Mutations in a minibinder against uridine kinase

The target was uridine kinase, the pyrimidine salvage enzyme that phosphorylates uridine. The chain used here may represent a single domain of the protein.

Target sequence: MTVRVDRVRDLLARLHARPRRRLTLLVGLDGTDAGGRPQLAQALSENDPHLKVVSLSQFVAEGDEGSVDWRRLRSRVLLQLVRGSAAEFEDASGHPQHLAAGGMVLVEGLGACRRQLASSYDYRIWVERSGESRSHEVELYLAEHAADRSADLRADCSDLTRLRERGEFLQL

The starting binder was a helical minibinder of 63 residues: MDFYEEAVADAESEEEREEYEAWLSIQRSIDAEAARSGGRMDYLERYRRFNAALDEHERRRAA

The two are predicted to dock like this:
């Protein structure tokens, strides 16, 4: 069942209502909606100063030929945060990044909830548009990783995308 | 499968595998302690114990 996201504060409240099992709460934000997915991540971080966003784009080699280096994401970020440590990594441009332990870290990108990463997350979101067709590559991804069916929330961000494309801020 | 177990299975070097195996061993020890406490060990106590054990492990390797 896909849920329309029209109030970011309600989603934040849902995330914060989860029992704390770790020092850092980890959220996986996967999905085929290339516009809505990062816009949701940004809207969430704008409404929670303790929420940090890690994008899969920070772990992709330059150009479209590069794949996501999910092994480096796992070793430098997810394993560190799961054990309660801060994380240190270099983004795709070679710039050092630091994620303090605690709060909430949201990992955003198509592939964020692949099976090798999925068990690290305390909550998983799949973002898609209703009626959107899926490419062959996405079908293969979902057949192997079930990132849509195994998600805790399937979200439609069409309203959020429309508001942000017009330069409007979400009502808080 | 536990997230550390998956990391060990996918390790790309012997050094990386040994590091993850140490982390997994520490987690299993803490899980056993938590089970004996009937679930009374909260996440802050688990965090403290994990990092203390890892610090001790690192000292032994350096010696």
């Amino acid at each position: 069942m896909t849920v329309r996201v029209d109030r970011v504060r309600d989603l934040l409240a849902r995330l914060h209502a989860r029992p704390r099992r770790r020092l850092t709460l980890l959220v996986g934000l996967d999905g085929t909606d290339a516009g809505g997915r990062p816009q949701l991540a940004q809207a969430l971080s704008e409404n929670d100063p303790h929420l940090k966003v890690v994008s899969l784009s920070q772990f992709v080699a330059e150009g479209d030929e590069g794949s996501v280096d999910w092994r480096r994401l796992r070793s430098r970020v997810l394993l560190q945060l799961v054990r309660g440590s801060a994380a240190e990594f270099e983004d795709a441009s070679g710039h050092p990044q630091h994620l303090a332990a605690g709060g909430m870290v949201l990992v955003e990108g198509l592939g964020a909830c692949r099976r090798q990463l999925a068990s690290s997350y305390d909550y998983r979101i799949w973002v898609e548009r209703s009626g959107e067709s899926r490419s062959h590559e996405v079908e293969l991804y979902l057949a192997e990783h079930a990132a849509d069916r195994s998600a805790d929330l399937r979200a439609d961000c069409s309203d959020l995308t429309r508001l942000r494309e017009r330069g409007e801020f979400l009502q808080l | 499968m536990d997230f550390y177990e998956e990391a060990v299975a996918d390790a790309e070097s012997e050094e990386e595998r040994e590091e993850y195996e140490a982390w997994l061993s520490i987690q299993r020890s803490i899980d056993a302690e938590a089970a004996r406490s009937g679930g009374r060990m909260d996440y802050l106590e688990r965090y403290r114990r994990f990092n203390a054990a890892l610090d001790e492990h690192e000292r032994r390797r350096a010696a």

The site on the target comprised the helical residues W70, R71, R74, S75, L79, Q80, V82, R83, S119 and S120, together with the loop residues R20, R21, R22, L23, G84, S85, R115 and Q116. All structures and binding outcomes described here were computed, and none was measured. Each round introduced one or more mutations into the best design so far and compared the variant with that design. Mutations were always in the binder.

Round 1 tried F3->V in the binder's first helix, and the change was computed to be neutral. Neither the starting design nor the variant could be placed on the target with confidence, so there were no reliable contacts by which to compare the aromatic ring with the smaller, branched valine. The starting design was retained.

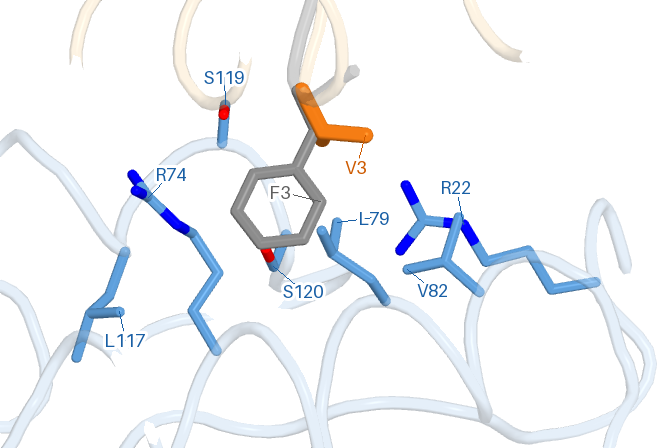
F3->V is shown near target L79, V82 and L117, with the old side chain in gray, the new one in orange and target residues in blue. Here and below, any dashes link polar atoms that lie close in one sampled model; the discussion ignores those that don't recur across predictions.

In round 2, E12->D made no appreciable difference to the prediction. The mutation shortened an acidic side chain in the loop after the binder's first helix while preserving its charge. The binding mode remained uncertain, and E12 stayed.

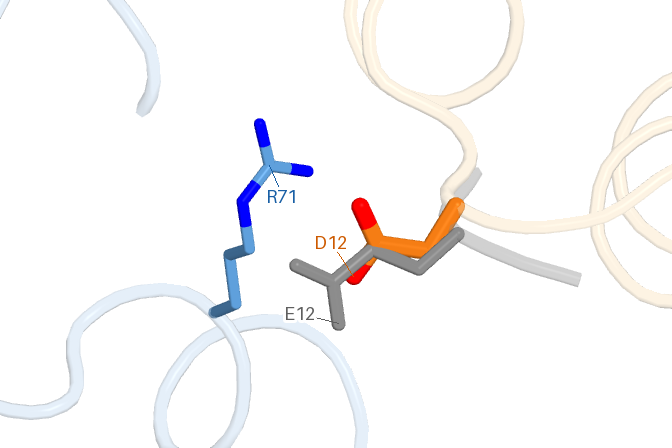
Binder mutation E12->D is shown with target R71.

Round 3 made Y47->A in the third helix, which was computed to be strongly favorable. The binder now had a well-defined position on the target, with A47 just grazing target R83 and G84. Since alanine itself contributed so little contact, the likely benefit was the removal of a bulky ring that had kept the helix from settling against this surface. The variant became the best design so far.

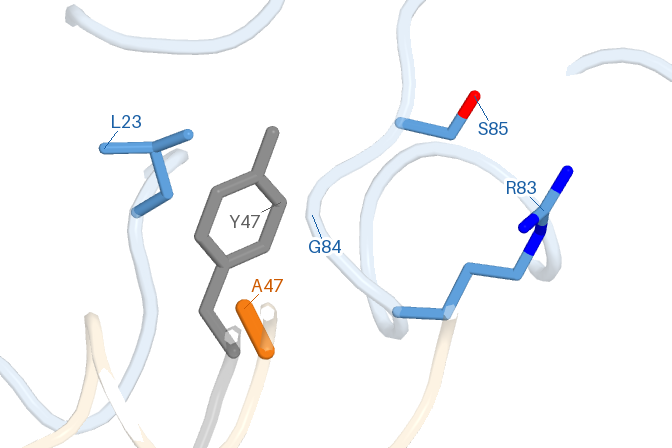
Y47->A is shown with target L23, R83, G84 and S85.

The mutation in round 4, D10->N in the first helix, was computed to be unfavorable. Binder D10 had formed salt bridges with target R71, R74 and R115, whereas asparagine only rested against target Q116. The two side chains are nearly the same size and shape, which suggested that this cluster of arginines needed the negative charge. D10 was kept.

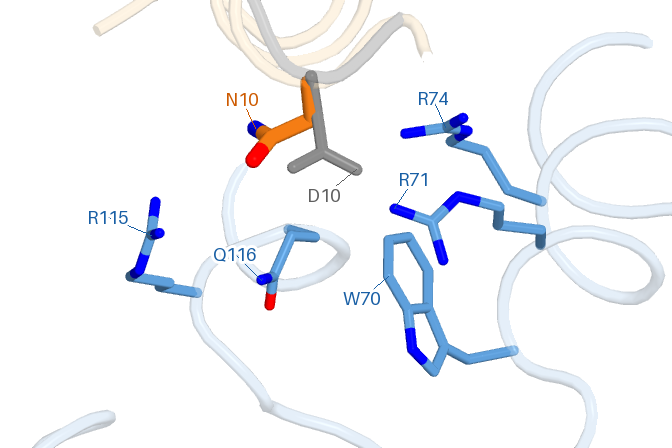
D10->N is shown among target R71, R74, R115 and Q116.

W23->Y, in the second helix, came out about even in round 5. The tryptophan had lain against target L79 and R83. Tyrosine kept the R83 contact and exchanged the packing on L79 for a hydrogen bond to target Q80. Elsewhere, binder E6 gained a hydrogen bond to target S119, and binder N51 lost its bond to the backbone of R83. These gains and losses may have cancelled, and the mutation was not carried forward.

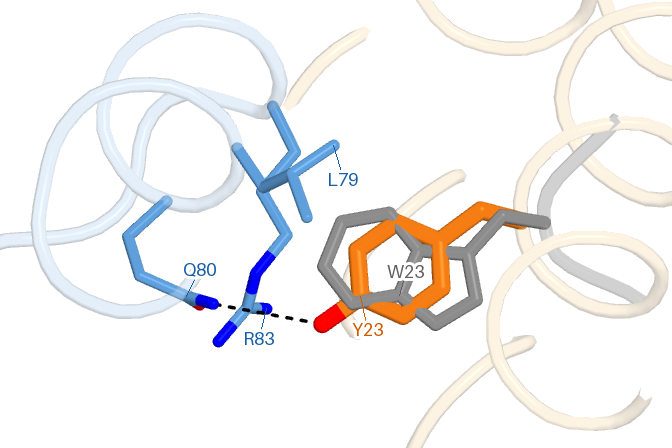
W23->Y is shown with target L79, Q80 and R83.

Round 6 combined F3->W + E6->K + N51->D, and the set was computed to be highly unfavorable. Beforehand, binder F3 had nestled among target R74, L78, L79, V82, L117, S119 and S120. Binder E6 had formed a salt bridge with target R115, and binder N51 had hydrogen-bonded to target R83, including its backbone. The variant had no dependable placement. A larger ring, a reversed charge or the loss of an amide donor could each have disturbed the interface, but their effects could not be separated. All three were discarded.

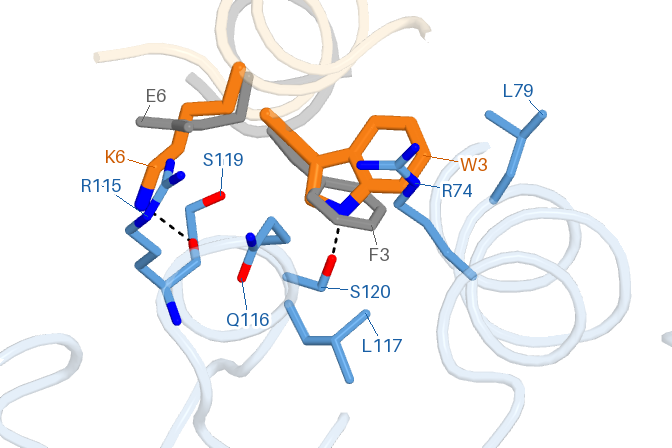
F3->W + E6->K is shown with target R74, L79, R115, L117 and S119.

In round 7, the third-helix mutation F50->Y was computed to be unfavorable. Either ring leaned on target R83, but with tyrosine present, binder N51 lost its hydrogen bonding to that arginine altogether. Binder Y4 picked up contact with R83 and a hydrogen bond to the backbone of target L79, while binder E6 bonded to target S119. The added hydroxyl may have upset the arrangement around R83 by more than these new contacts could repay. F50 remained.

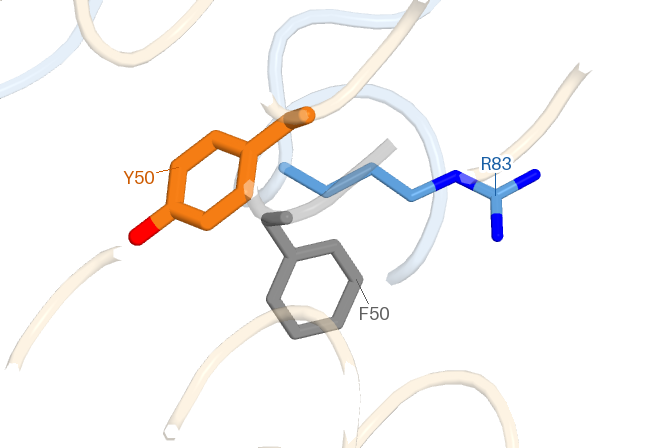
F50->Y is shown beside target R83.

Round 8 reversed a charge in the first helix with E6->R, a change computed to be favorable. The glutamate's salt bridge to target R115 gave way to an arginine that packed against target Q116 and brought its own positive charge close to R115. Charge alone would have suggested the opposite result. Packing by the long side chain and its flat guanidinium group may have compensated, although the contacts did not fully explain the gain. R6 joined A47 in the best design so far.

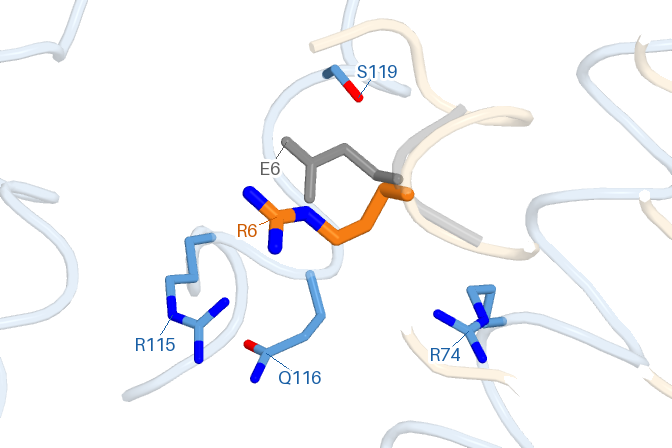
E6->R is shown with target R74, R115, Q116 and S119.

Y43->L, in the third helix, was computed to be unfavorable in round 9. The tyrosine had covered the target loop at R20, R21, R22 and L23. Leucine still met the arginines but no longer reached L23, and binder F3 also lost touch with target L117. Reduced hydrophobic packing was a plausible cause in this background, and the design kept its tyrosine.

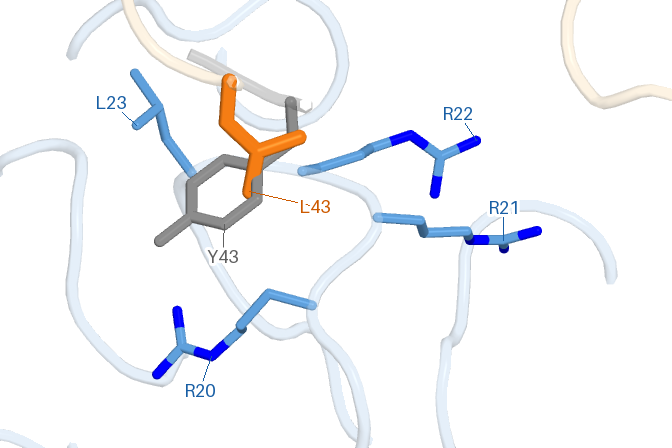
Y43->L is shown against target R20, R21, R22 and L23.

Round 10 introduced E58->R, toward the end of the third helix, and this was computed to be favorable. The glutamate had no consistent partner on the target, while the arginine lay near the similarly charged target R83. That contact did not account for the improvement, which may have come from an effect within the binder. The mutation was adopted, so the best design so far carried R6, A47 and R58.

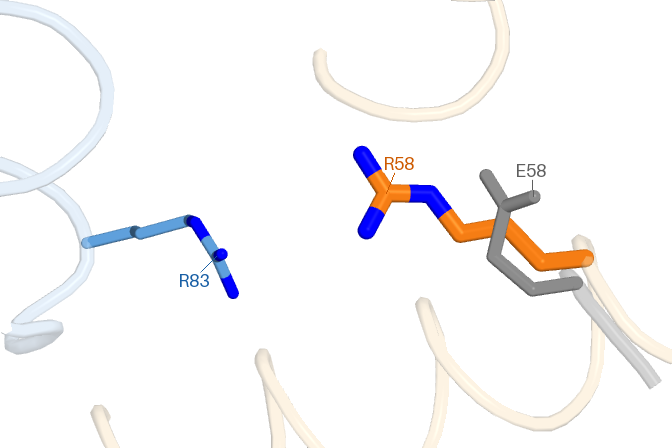
E58->R is shown with target R83.

For round 11 the mutation was F3->P, computed to be unfavorable. Proline preserved the contacts with target V82, S119 and S120 but gave up those with R74, L78, L79 and L117. It also lost a backbone hydrogen bond to S119, consistent with proline having no backbone NH. Elsewhere, binder Y4 gained hydrogen bonds to the target backbone at L79 and R83, binder A47 settled against target G84, and binder N51 lost its bond to the R83 backbone. These adjustments apparently did not make up for the missing ring here, and the variant was set aside.

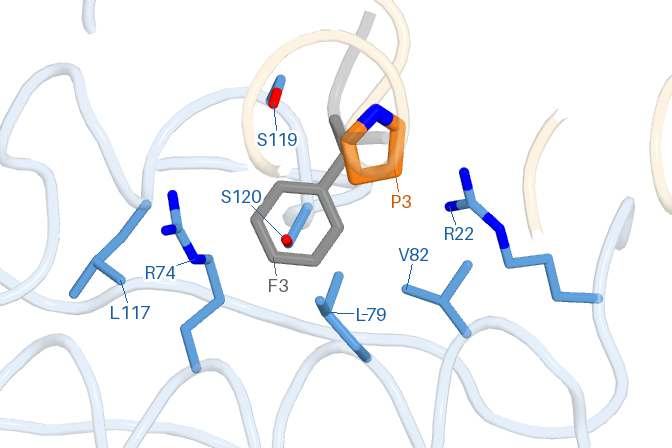
F3->P is shown with target R74, L79, V82, L117, S119 and S120.

Round 12 exchanged one basic residue for another, R6->K, and the result was computed to be strongly unfavorable. Arginine had packed against target Q116 with its charge near target R115, and lysine lay against both. So small a change in contacts did not explain so large a loss. Taken with round 8, it suggested that the benefit of arginine lay in its shape or its guanidinium group rather than in positive charge as such. R6 was retained.

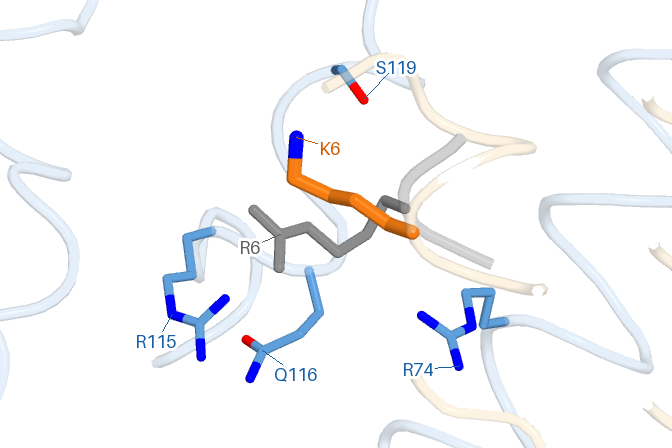
R6->K is shown near target R115 and Q116.

In round 13, E16->K in the second helix was computed to be very unfavorable. Binder E16 had made only glancing contact with target R71, yet with lysine the binder could no longer be placed reliably. A positive charge facing that arginine probably turned an attraction into a repulsion, an effect that does not require close packing. The mutation was dropped.

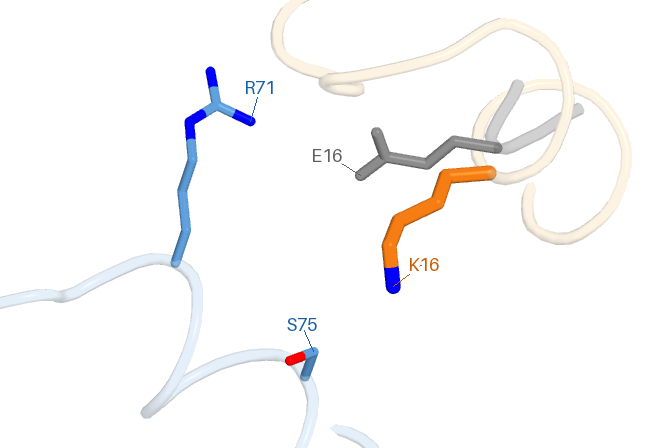
E16->K is shown near target R71 and S75, with the variant superimposed on the earlier design's pose.

Round 14 tested E16->D at the same position, and it was computed to be unfavorable. Aspartate kept the negative charge, but the light contact with target R71 disappeared and no stable one replaced it. The loss was milder than with lysine, which suggested that both the charge and the longer reach of glutamate mattered. E16 stayed in place.

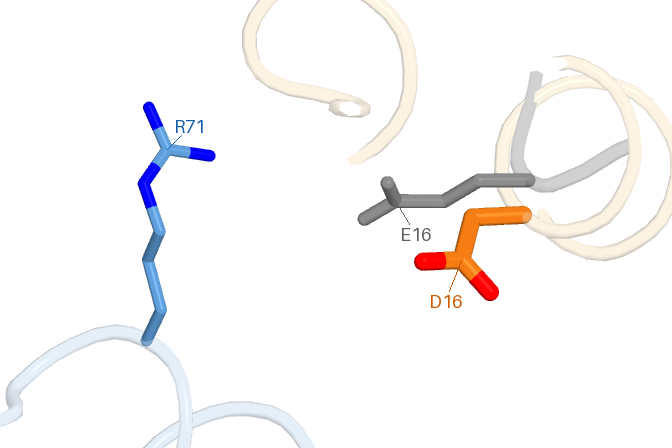
E16->D is shown with target R71.

A large unfavorable effect was computed for Y20->K in round 15. This second-helix tyrosine had rested on target L79, and the lysine variant had no clear binding mode. Replacing a broad ring with a flexible, charged chain likely removed hydrophobic cover from the leucine, and it also added positive charge near an arginine-rich surface. Y20 was kept.

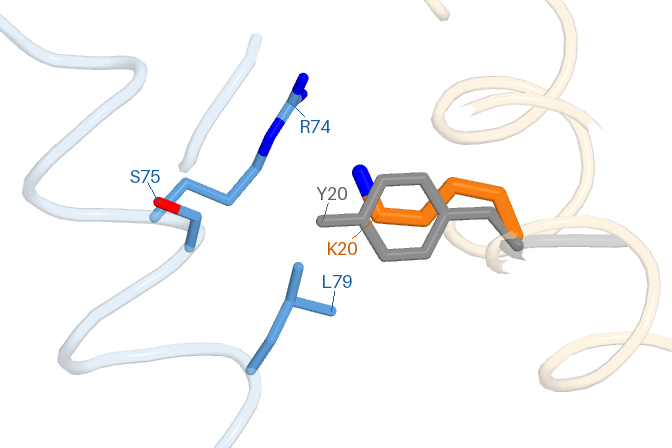
Y20->K is shown with target R74, S75 and L79, with the variant overlaid on the earlier design's pose.

Round 16 made D2->I, just ahead of the first helix, and this was computed to be strongly unfavorable. Binder D2 had only brushed target S119, but the variant's position on the target became uncertain. That slight contact offered little explanation. Aspartate often caps the start of a helix, which isoleucine cannot do with its side chain, so the cost may have been to the binder's own structure. D2 remained.

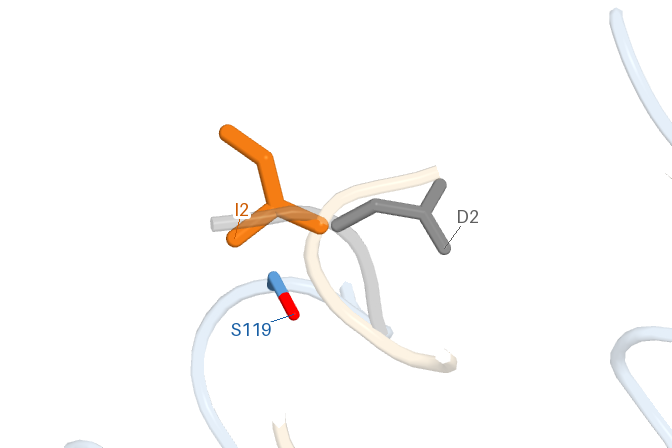
D2->I is shown beside target S119.

In round 17, F3->P + Y4->F + Y43->L was computed to be favorable. As in round 11, binder P3 touched target V82, S119 and S120, without the wider packing or backbone hydrogen bond of phenylalanine. Binder F4 lay against target L79 and V82 just as the tyrosine had, and binder L43 contacted target R20, R21 and R22 but not L23. Binder A47 gained packing against target G84, while binder N51 lost its bond to the backbone of target R83.

F3->P and Y43->L had each been computed to be unfavorable alone, the latter in an earlier background. One possibility was that a ring without a hydroxyl at position 4 better suited the hydrophobic patch once the neighboring ring was gone. However, Y4->F was never tried alone and the contacts did not reveal the source of the gain, so the credit belonged to the combination. All three mutations entered the best design so far.

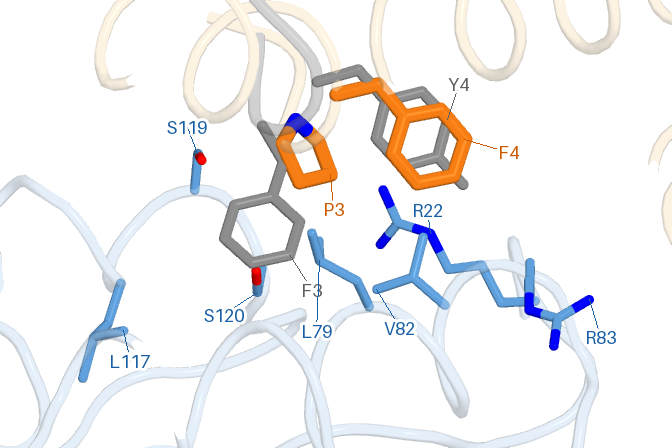
F3->P + Y4->F is shown with target L79, V82, R83, S119 and S120.

P3->N followed in round 18 and was computed to be unfavorable. Asparagine kept the contacts with target S119 and S120 but touched target L79 in place of V82. A polar amide may have suited this partly hydrophobic surface less well than proline, whose rigid ring also fits readily at the start of a helix. P3 was retained.

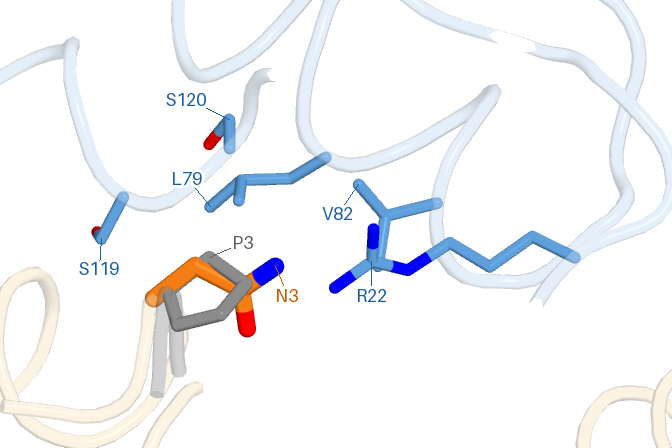
P3->N is shown with target L79, V82, S119 and S120.

Round 19 tried R58->Q, which left the computed outcome essentially unchanged. Glutamine removed the positive charge near target R83 and made no lasting target contact. Since a neutral residue did about as well as arginine, the gain in round 10 had probably come from removing the glutamate. R58 was left in the design.

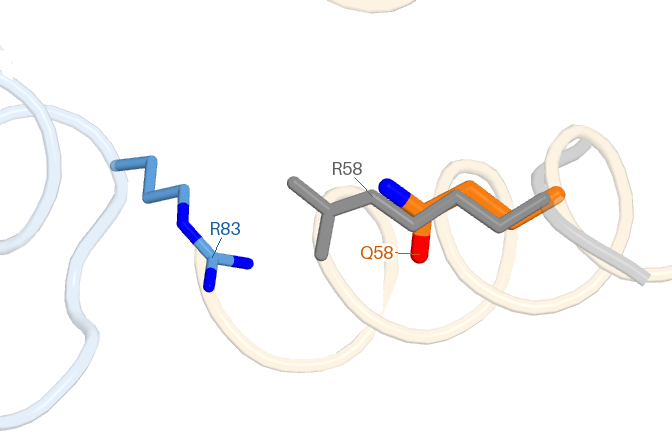
R58->Q is shown near target R83.

The best design overall was the one from round 17, which differed from the start by F3->P + Y4->F + E6->R + Y43->L + Y47->A + E58->R. It was computed to be far more favorable than the starting design, and its interface was predicted with confidence.

Final sequence: MDPFERAVADAESEEEREEYEAWLSIQRSIDAEAARSGGRMDLLERARRFNAALDEHRRRRAA

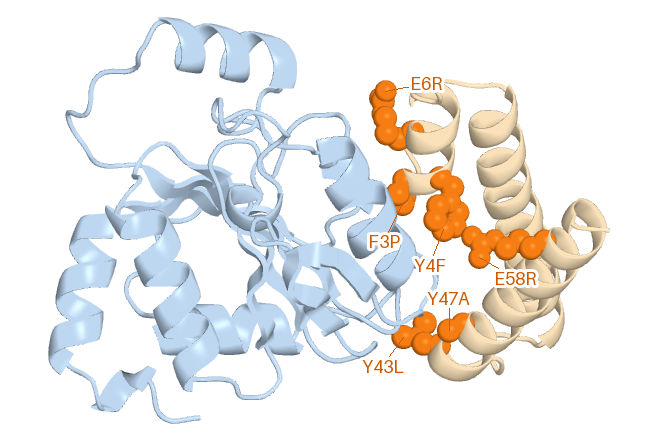
The whole final complex is shown with the target in pale blue, the binder in pale orange and the side chains that differ from the start as orange spheres.

Overall, the predictions favored a binder that covered the target's hydrophobic patch with rings and met the adjacent arginines with acids. In the final model, binder F4, Y20 and W23 lay on target L79, and binder P3 and F4 on target V82. Binder W23, F50 and L54 packed around target R83, to which binder N51 made a hydrogen bond. Binder D10 formed a salt bridge with target R74 and a backbone hydrogen bond with target R71, while binder E12 and E16 formed salt bridges with R71. The predictions also favored a small residue at binder position 47, opposite target G84, and arginine at position 6 despite the like charge nearby. Position 58 did better with arginine than glutamate, and glutamine served about as well as arginine.

The predictions disfavored neutralizing binder D10, shortening E16 or reversing its charge, and placing lysine at position 6 or 20, isoleucine at 2, asparagine at 3 or tyrosine at 50. Proline at 3 and leucine at 43 were favored only when introduced together with phenylalanine at 4, and as single mutations each fared worse than the aromatic residue it replaced.